Reshaping an antibody against a SinR family protein

The surface this antibody covered lay across two helices of a SinR family protein from Actinomycetes and spilled onto neighboring loops and strands. It was mostly polar, with several acidic side chains and a few aromatic and aliphatic ones. All the structures and binding effects described here came from computation, and none was measured.

Target sequence, possibly one domain of the protein: MTAYLVSYDLKAPGKNYDSLIKYLKSHTNWWHHLGSTWVIVTNLSATQLRDGIAEHADDNDKFLVVKSGGIGAWSGFSTEGSEWLRKQL

Starting antibody Fv: VH: QVHLVQSGSELKKPGASVKVSCKASGYTLTDLTIKWVRQAPGQGLEWMGWIDAEEGKLAYAQGFTGRFVFSLDTSVDTAFLEISSLKTEDTGIYYCATPLYYGPNRDRRIPGGFGVWGRGTLVTVSS VL: QSVLTQPPSASGTPGQSVNISCSGSSSDFGIGPVYWYQQLPGTAPKLLIYRNDKRPSGVPDRFSGSKSDTSASLAISGLRSEDEADYYCATLISNVYAMLFGGGTKLTVL

Predicted structure:
Amino acid sequence: MTAYLVSYDLKAPGKNYDSLIKYLKSHTNWWHHLGSTWVIVTNLSATQLRDGIAEHADDNDKFLVVKSGGIGAWSGFSTEGSEWLRKQL
Amino acid sequence: QVHLVQSGSELKKPGASVKVSCKASGYTLTDLTIKWVRQAPGQGLEWMGWIDAEEGKLAYAQGFTGRFVFSLDTSVDTAFLEISSLKTEDTGIYYCATPLYYGPNRDRRIPGGFGVWGRGTLVTVSS
Amino acid sequence: QSVLTQPPSASGTPGQSVNISCSGSSSDFGIGPVYWYQQLPGTAPKLLIYRNDKRPSGVPDRFSGSKSDTSASLAISGLRSEDEADYYCATLISNVYAMLFGGGTKLTVL
Repeated sequence: MTAYLVSYDLKAPGKNYDSLIKYLKSHTNWWHHLGSTWVIVTNLSATQLRDGIAEHADDNDKFLVVKSGGIGAWSGFSTEGSEWLRKQL
Repeated sequence: QVHLVQSGSELKKPGASVKVSCKASGYTLTDLTIKWVRQAPGQGLEWMGWIDAEEGKLAYAQGFTGRFVFSLDTSVDTAFLEISSLKTEDTGIYYCATPLYYGPNRDRRIPGGFGVWGRGTLVTVSS
Repeated sequence: QSVLTQPPSASGTPGQSVNISCSGSSSDFGIGPVYWYQQLPGTAPKLLIYRNDKRPSGVPDRFSGSKSDTSASLAISGLRSEDEADYYCATLISNVYAMLFGGGTKLTVL
């Protein structure tokens, strides 16, 4: 399993937004405590995760998938959100 | 433009092994997921699984978790399918496929689709 | 292995329209994008429709796709003899990156 940071910029969120959210939540483990940034734990590669996101986005949307390096710092999340990051990054 | 060039037809006896190759050209294999599909004579398309260069990640469809092995050699941009202990029911055409990519930086325009297919490798298993 | 349901055959005459249906369970079908492949005799499959209703470059607009929650349809208008082929629907189960194929439809142009 690999943890990926996922970030997107949707130009005109529409009917595809609900399907994108459902797709991201379909993975084994996920974290969503920012507006447009998730952490996804999956057996997929970064390329495959990007491909899956693209099926639920418009051609003019932007998205980025980056593998976690295991080190992070954060502020302002709940106890549950913070504990998740400590365990999964 | 990505092209997938598959190795030629194979005639084998039951119990033998075969190794089918799928060479990518026009793109580097390190940026591709290679997908494998089987088609038995007169039958439909059957999903076999995928392999990706990222950390040796792969997955086999149910029914392909034993005698079927995917591998990559990124130094020559070639994916392989090896089938051991061949059975007559392994007879069929084996396709490799990958998504169609546009642009220079792993940017995609037809995500998830199998836009690029090899011509297929016929494997015949006969006593 | 689950399979999407397609009619085993379809037919039409030149110039007419034909629809090929594809259906599945709501859990396998309802959230995934639908793809259609054309397989001419003796050749590899060719991507005809992706993401439910989009055509790759070089596919004529007489081919069109549509999708609902449990079904999809490929429509071919202005039917031609060269359209005689096998047609497969597929969906991507994208959280495991696996394709689920339909059983195929043999289209005969009379």

H: and L: mark the binder's heavy and light chains, each numbered sequentially, and residues without a prefix belong to the target. Each candidate was built on the running best and compared with it.

H:Arg108Asn + L:Tyr97His was likely an improvement. In CDR-L3, the tyrosine had rested against Gln48 and Asp51 and hydrogen-bonded to the latter. The smaller histidine kept Gln48, touched Leu44 and hydrogen-bonded to Tyr23 instead, linking the two helices. Position H:108, in CDR-H3, made no lasting contact either way. The histidine offered the more visible explanation, though the pair was not separated. Both mutations entered the running best.

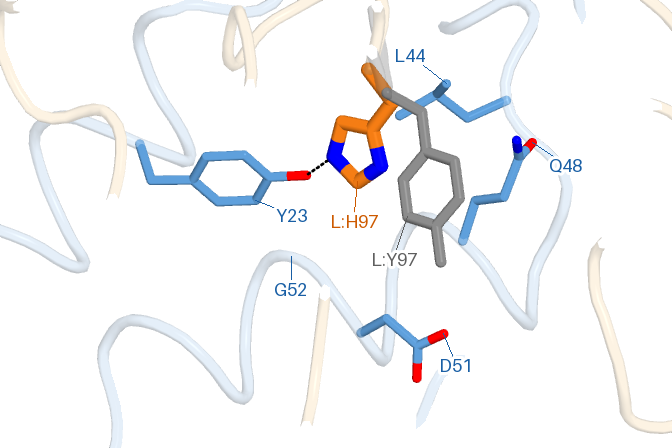
L:Tyr97His, with the old side chain in gray, the new one in orange, and target residues Tyr23, Leu44, Gln48 and Asp51 in blue. Only one of the repeated predictions is pictured each time, with dashes for its possible hydrogen bonds; the discussion ignores those that don't recur across predictions.

When it came to H:Gly112Arg, predicted binding got better. This CDR-H3 glycine had only grazed Glu55, whereas arginine formed a salt bridge with Asp59. H:Tyr101 also gained a hydrogen bond to Asp51. A long, positive side chain plausibly suited this acidic end of the site, enough to outweigh H:Arg109 coming close to the like-charged Arg50. The mutation was carried forward.

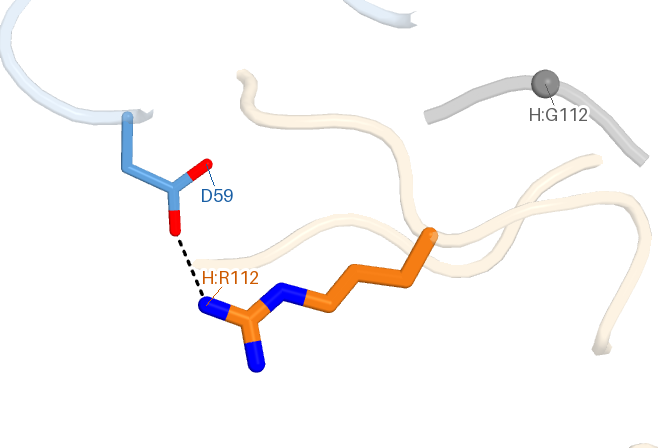
H:Gly112Arg near Asp59, with the old binder laid onto the new pose.

L:Val96Tyr probably left the binder holding the target less tightly. The CDR-L3 valine had scarcely reached Leu44, while tyrosine lay against Tyr23, Gly52 and His56 and hydrogen-bonded to His56. However, L:Ser94 lost its packing against Tyr23, and L:His97 lost its hydrogen bond to it. The large ring seems to have made its contacts at its neighbors' expense, and valine stayed.

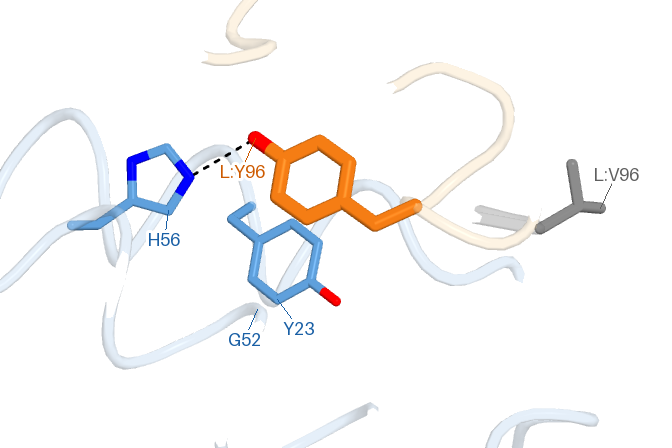
L:Val96Tyr among Tyr23, Gly52 and His56, with the old binder laid onto the new pose.

H:Lys57Arg was likely a wash. The CDR-H2 lysine hydrogen-bonded to Thr2 and the backbone of Asn43 and Leu44. Arginine kept those bonds and added one to Tyr4, but H:Glu54 lost its own bond to Tyr4. Either long hydrogen-bond donor apparently served here, and lysine was retained.

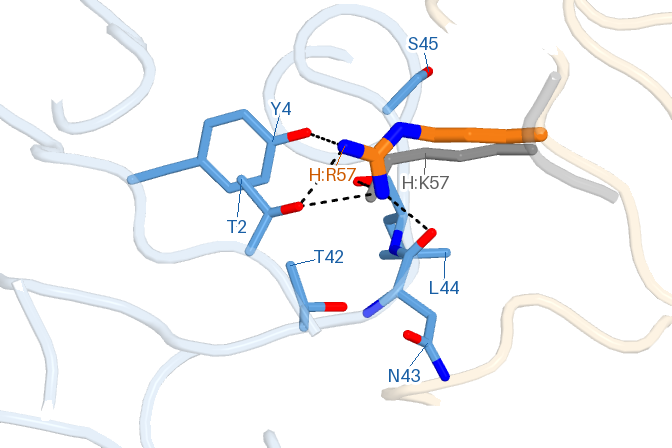
H:Lys57Arg beside Thr2, Tyr4, Asn43 and Leu44.

With L:Tyr35Glu, predicted binding stayed about where it was. The CDR-L1 tyrosine had touched Glu55 and hydrogen-bonded to it, while glutamate made no consistent contact. That bond may have been worth little, or gains elsewhere, such as a hydrogen bond from H:Thr33 to Gln48, may have compensated. The running best was unchanged.

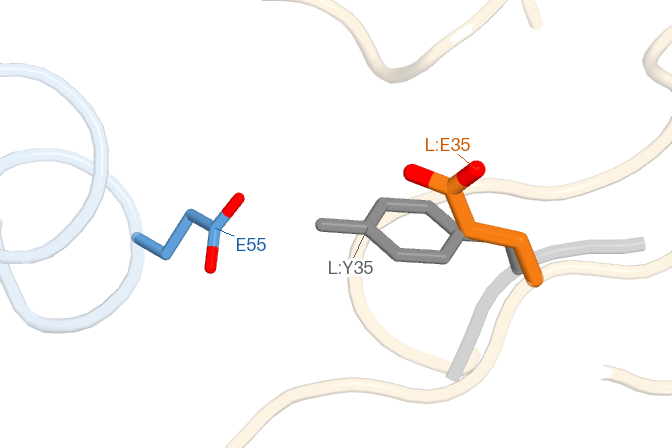
L:Tyr35Glu near Glu55.

H:Ala53Pro + H:Pro99Asp + H:Pro111Gly + L:His97Tyr probably weakened the binder's hold. Restoring tyrosine at L:97 gave up Tyr23 and Leu44, and glycine at H:111, in CDR-H3, lost the proline's contacts with Asp51 and Ala54. The salt bridge from H:Arg112 to Asp59 and the bond from H:Tyr101 to Asp51 disappeared too. H:53 stayed out of contact, and H:99 still only brushed Asp51, now with a like charge. Any of these changes could have contributed, and none was kept.

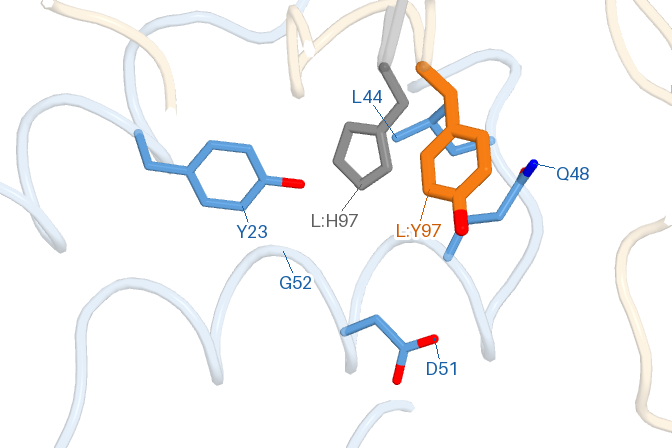
L:His97Tyr with Tyr23, Leu44, Gln48 and Asp51.

H:Thr33Ser + H:Pro99Ile + L:Ser94Tyr + L:Asn95Pro was likely a step forward. In CDR-H1, serine added a hydrogen bond to the existing contact with Gln48, and in CDR-H3, isoleucine settled against Asp51, which proline had hardly reached. In CDR-L3, L:Tyr94 kept the serine's contact with Tyr23 and extended to His56, both packing and hydrogen-bonding there. L:Pro95 replaced several glancing contacts with a firmer one against His27.

A tyrosine could thus reach His56 from L:94 while L:His97 kept its bond to Tyr23, unlike the one tried at L:96. The credit could not be divided among the four mutations, and together they made the new running best.

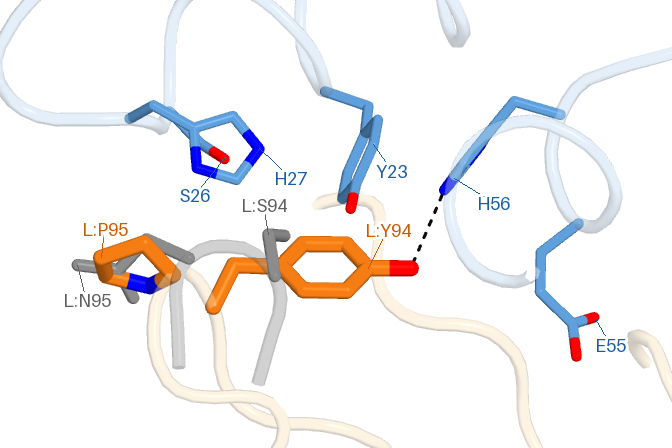
L:Ser94Tyr + L:Asn95Pro beside Tyr23, His27 and His56.

As for H:Glu54Asn + H:Ile110Gln + L:Pro33Arg + L:Arg51Lys, predicted binding got worse. The CDR-H2 glutamate had accepted backbone hydrogen bonds from Ala46 and Thr47, at a helix start, where negative charge is generally welcome. Asparagine kept only a bond to the Thr47 side chain. H:Gln110 lost the isoleucine's contact with Asp59, and lysine at L:51, in CDR-L2, lost the salt bridges to Glu55 and Asp59. L:Arg33 added bonds to Asn16, Ser19 and the Glu55 backbone, apparently too little to compensate. The set was dropped.

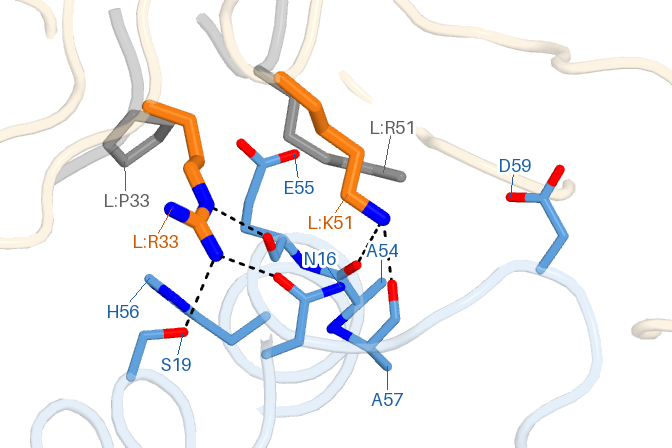
L:Arg51Lys + L:Pro33Arg with Asn16, Ser19, Glu55 and Asp59.

H:Tyr102Ser probably left the binder holding on just as tightly. Neither residue at this CDR-H3 position had a stable contact with the target, so the ring seemed dispensable. A new bond from the H:Asp107 backbone to Arg50 brought no evident benefit, and tyrosine stayed.

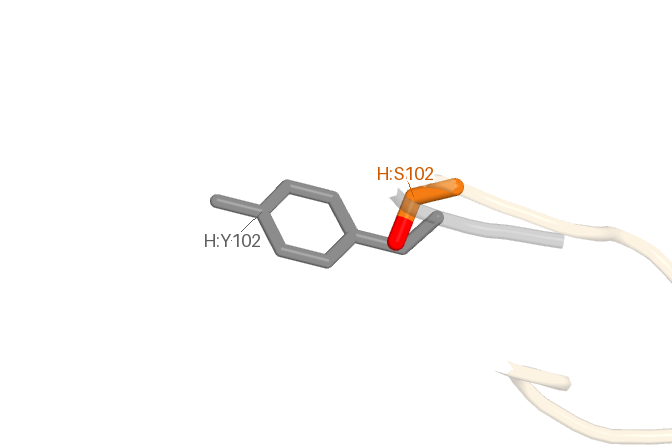
H:Tyr102Ser, with no target residue close enough to be drawn.

H:Trp50Arg + H:Arg109Thr was likely a setback. The CDR-H2 tryptophan had spanned Leu44 and Gln48, but arginine reached only Gln48. Threonine at H:109 removed a positive charge from beside Arg50, which should have been harmless or helpful electrostatically. Suspicion therefore fell on the loss of a broad aromatic cover for the greasy Leu44. Neither mutation was adopted.

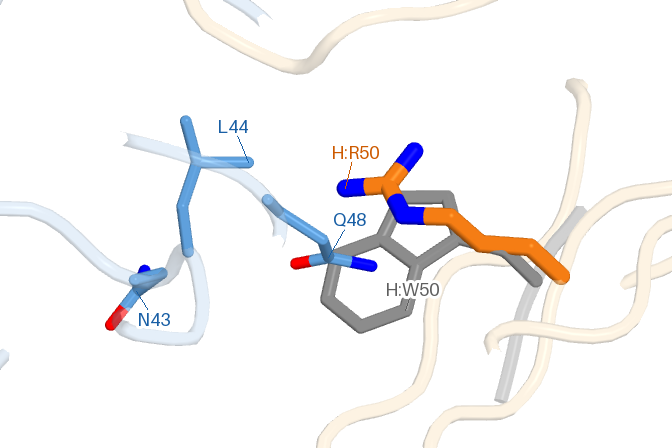
H:Trp50Arg next to Leu44 and Gln48.

With H:Trp50Met + L:Arg51Val + L:Tyr94Val + L:Pro95Ser, predicted binding got far worse. The original residues had engaged Leu44 and Gln48, Glu55 and Asp59, Tyr23 and His56, and His27, respectively. The model could not place this candidate reliably, so its new contacts were unknown. Shrinking side chains across so much of the interface may have left too little to anchor it, and it was discarded.

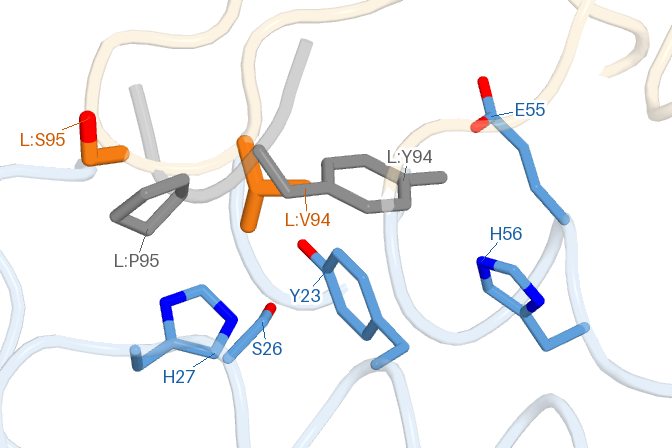
L:Tyr94Val + L:Pro95Ser, shown with Tyr23, His27 and His56.

H:Trp50Tyr + H:Glu54Thr + H:Tyr101Phe + L:Ile31Phe probably loosened the binder's grip. Tyrosine at H:50 missed Leu44, as arginine had, and threonine at H:54 lost the backbone bonds at the helix start. Without its hydroxyl, H:Phe101 made no bond to Asp51. In CDR-L1, L:Phe31 kept Lys22 and Tyr23 but lost His56, and elsewhere the salt bridge from H:Glu55 to Lys67 broke. With so many losses, no single cause stood out, and the running best remained.

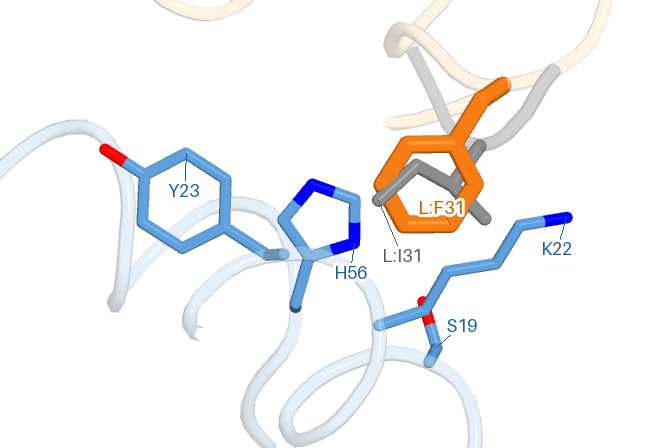
L:Ile31Phe beside Lys22, Tyr23 and His56.

H:Tyr102Ser + H:Pro111Ala likely made little difference. H:102 again stayed clear of the target, and alanine only skimmed Asp51 and Ala54, where proline had sat snugly. That packing appeared to matter little, although new bonds from H:Lys57 and L:Arg51 may have masked a cost. The pair was not carried forward.

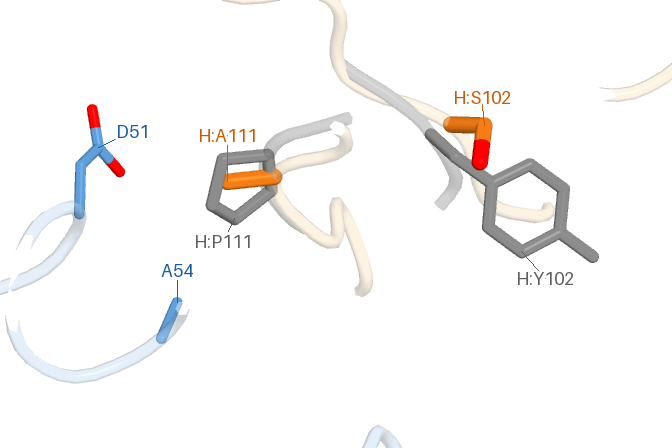
H:Pro111Ala + H:Tyr102Ser, with Asp51 and Ala54.

When it came to H:Trp50Tyr + H:Pro111Leu + L:Tyr94Phe + L:Pro95Ser, predicted binding fell sharply. No trustworthy pose emerged, so contacts could not explain the result. The set removed the tryptophan over Leu44, the hydroxyl bonded to His56 and the proline against His27, while adding bulk near Asp51 and Ala54. Like the earlier candidate that could not be placed, it altered H:50, L:94 and L:95 together. It was set aside.

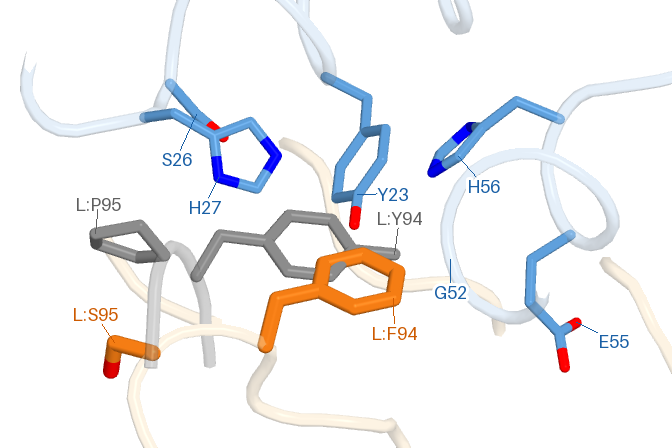
L:Tyr94Phe + L:Pro95Ser, shown with Tyr23, His27 and His56.

L:Tyr35Arg + L:Tyr94Leu probably left the binder holding the target much less tightly. Arginine turned the hydrogen bond with Glu55 into a salt bridge, while leucine kept Tyr23 but lost all contact with His56. Since L:35 had earlier tolerated glutamate, the loss of L:Tyr94 was the likelier cause, though this pair did not isolate it. Both tyrosines stayed.

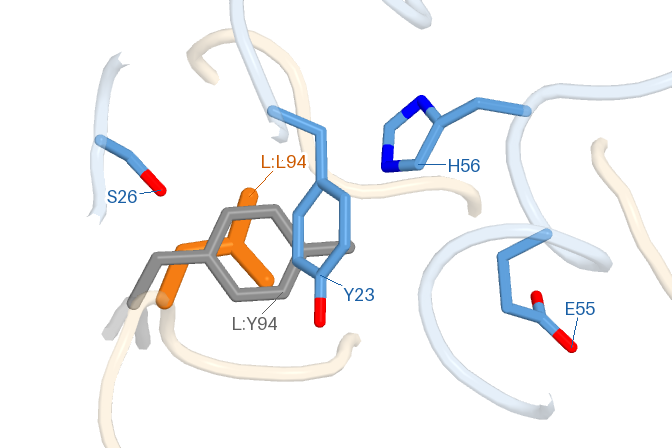
L:Tyr94Leu near Tyr23 and His56.

H:Arg109Gly likely came out even. Glycine removed the like-charge encounter with Arg50 along with most of the contact there, and H:Asn105 gained hydrogen bonds to Arg50. The running best did not change. That this arginine could go without apparent cost strengthened the case against H:Trp50Arg in the earlier pair.

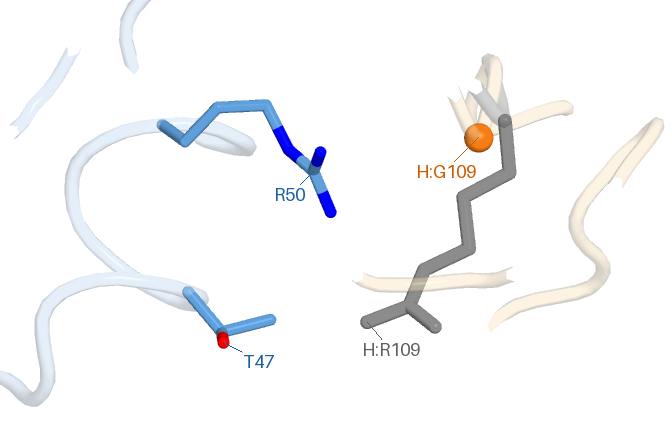
H:Arg109Gly beside Thr47 and Arg50.

With H:Pro111Thr + L:Tyr35Trp + L:Arg51Lys + L:Tyr94Trp, predicted binding got much worse. Threonine lost Asp51 and Ala54, L:Trp35 touched Glu55 without a hydrogen bond, and L:Lys51 kept a salt bridge to Asp59 but not to Glu55. L:Trp94, like leucine before it, contacted Tyr23 and missed His56. The repeat suggested that bulk alone could not replace that tyrosine, although the other mutations may have shared the blame. None was kept.

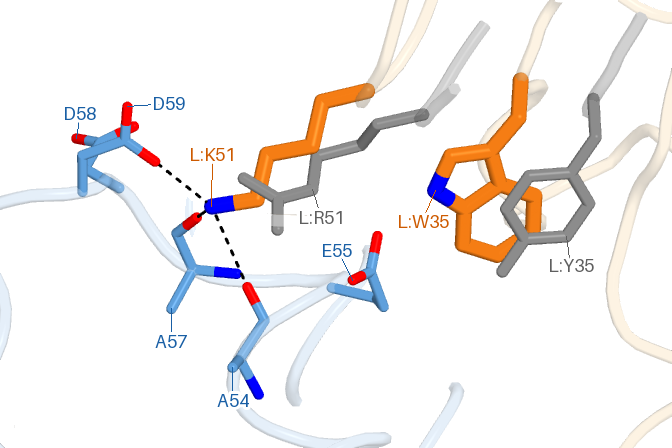
L:Arg51Lys + L:Tyr35Trp near Ala54, Glu55, Ala57 and Asp59.

L:Pro95Ala probably left the binder far less tightly bound. Alanine lost the contact with His27, and the effects spread: L:His97 lost its bond to Tyr23, and L:Ile31 came away from Tyr23 and His56. Proline restricts the backbone, so it may have held CDR-L3 in a shape that supported these neighbors. Its loss could also help explain both candidates carrying L:Pro95Ser. Proline stayed.

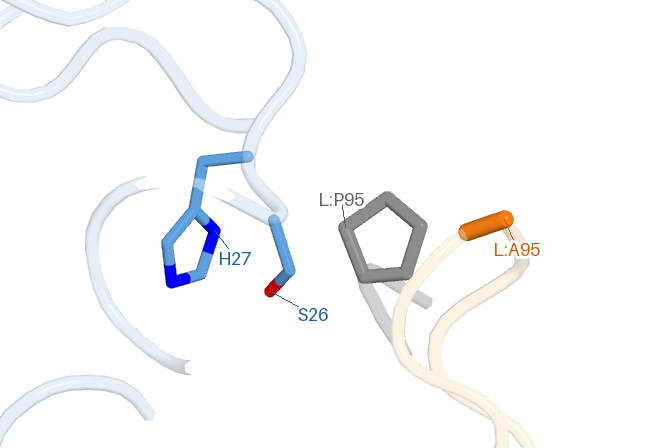
L:Pro95Ala beside Ser26 and His27.

The best design overall carried H:Thr33Ser + H:Pro99Ile + H:Arg108Asn + H:Gly112Arg + L:Ser94Tyr + L:Asn95Pro + L:Tyr97His. It was predicted to bind far better than the starting antibody, with a confidently modelled interface.

Its sequences: VH: QVHLVQSGSELKKPGASVKVSCKASGYTLTDLSIKWVRQAPGQGLEWMGWIDAEEGKLAYAQGFTGRFVFSLDTSVDTAFLEISSLKTEDTGIYYCATILYYGPNRDNRIPRGFGVWGRGTLVTVSS VL: QSVLTQPPSASGTPGQSVNISCSGSSSDFGIGPVYWYQQLPGTAPKLLIYRNDKRPSGVPDRFSGSKSDTSASLAISGLRSEDEADYYCATLIYPVHAMLFGGGTKLTVL

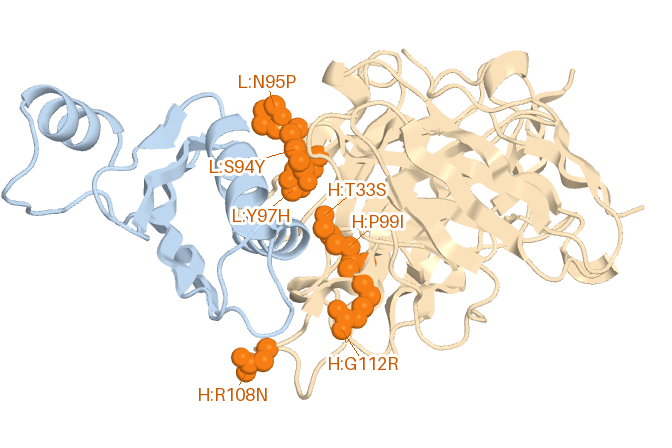
The whole final complex, with the target in pale blue, the binder in pale orange and side chains that differ from the start as orange spheres.

For this target, the predictions favored a well-shaped CDR-L3 against Tyr23, His27 and His56: proline at L:95, tyrosine at L:94 to pack and hydrogen-bond, and histidine at L:97 to bond with Tyr23. They also favored positive charge toward Glu55 and Asp59, from arginines at H:112 and L:51. The evidence was most direct for L:Pro95 and H:Arg112, each tested by a single mutation.

Combined mutations further pointed to tryptophan at H:50 over Leu44, glutamate at H:54 against the helix start, and a tyrosine hydroxyl at H:101 for Asp51. There was more latitude at H:102 and H:109, and H:57 accepted lysine or arginine. The changes to avoid were replacing L:Pro95, crowding L:96 with tyrosine, and any swap that gave up the hold of L:94 on His56 or of H:50 on Leu44.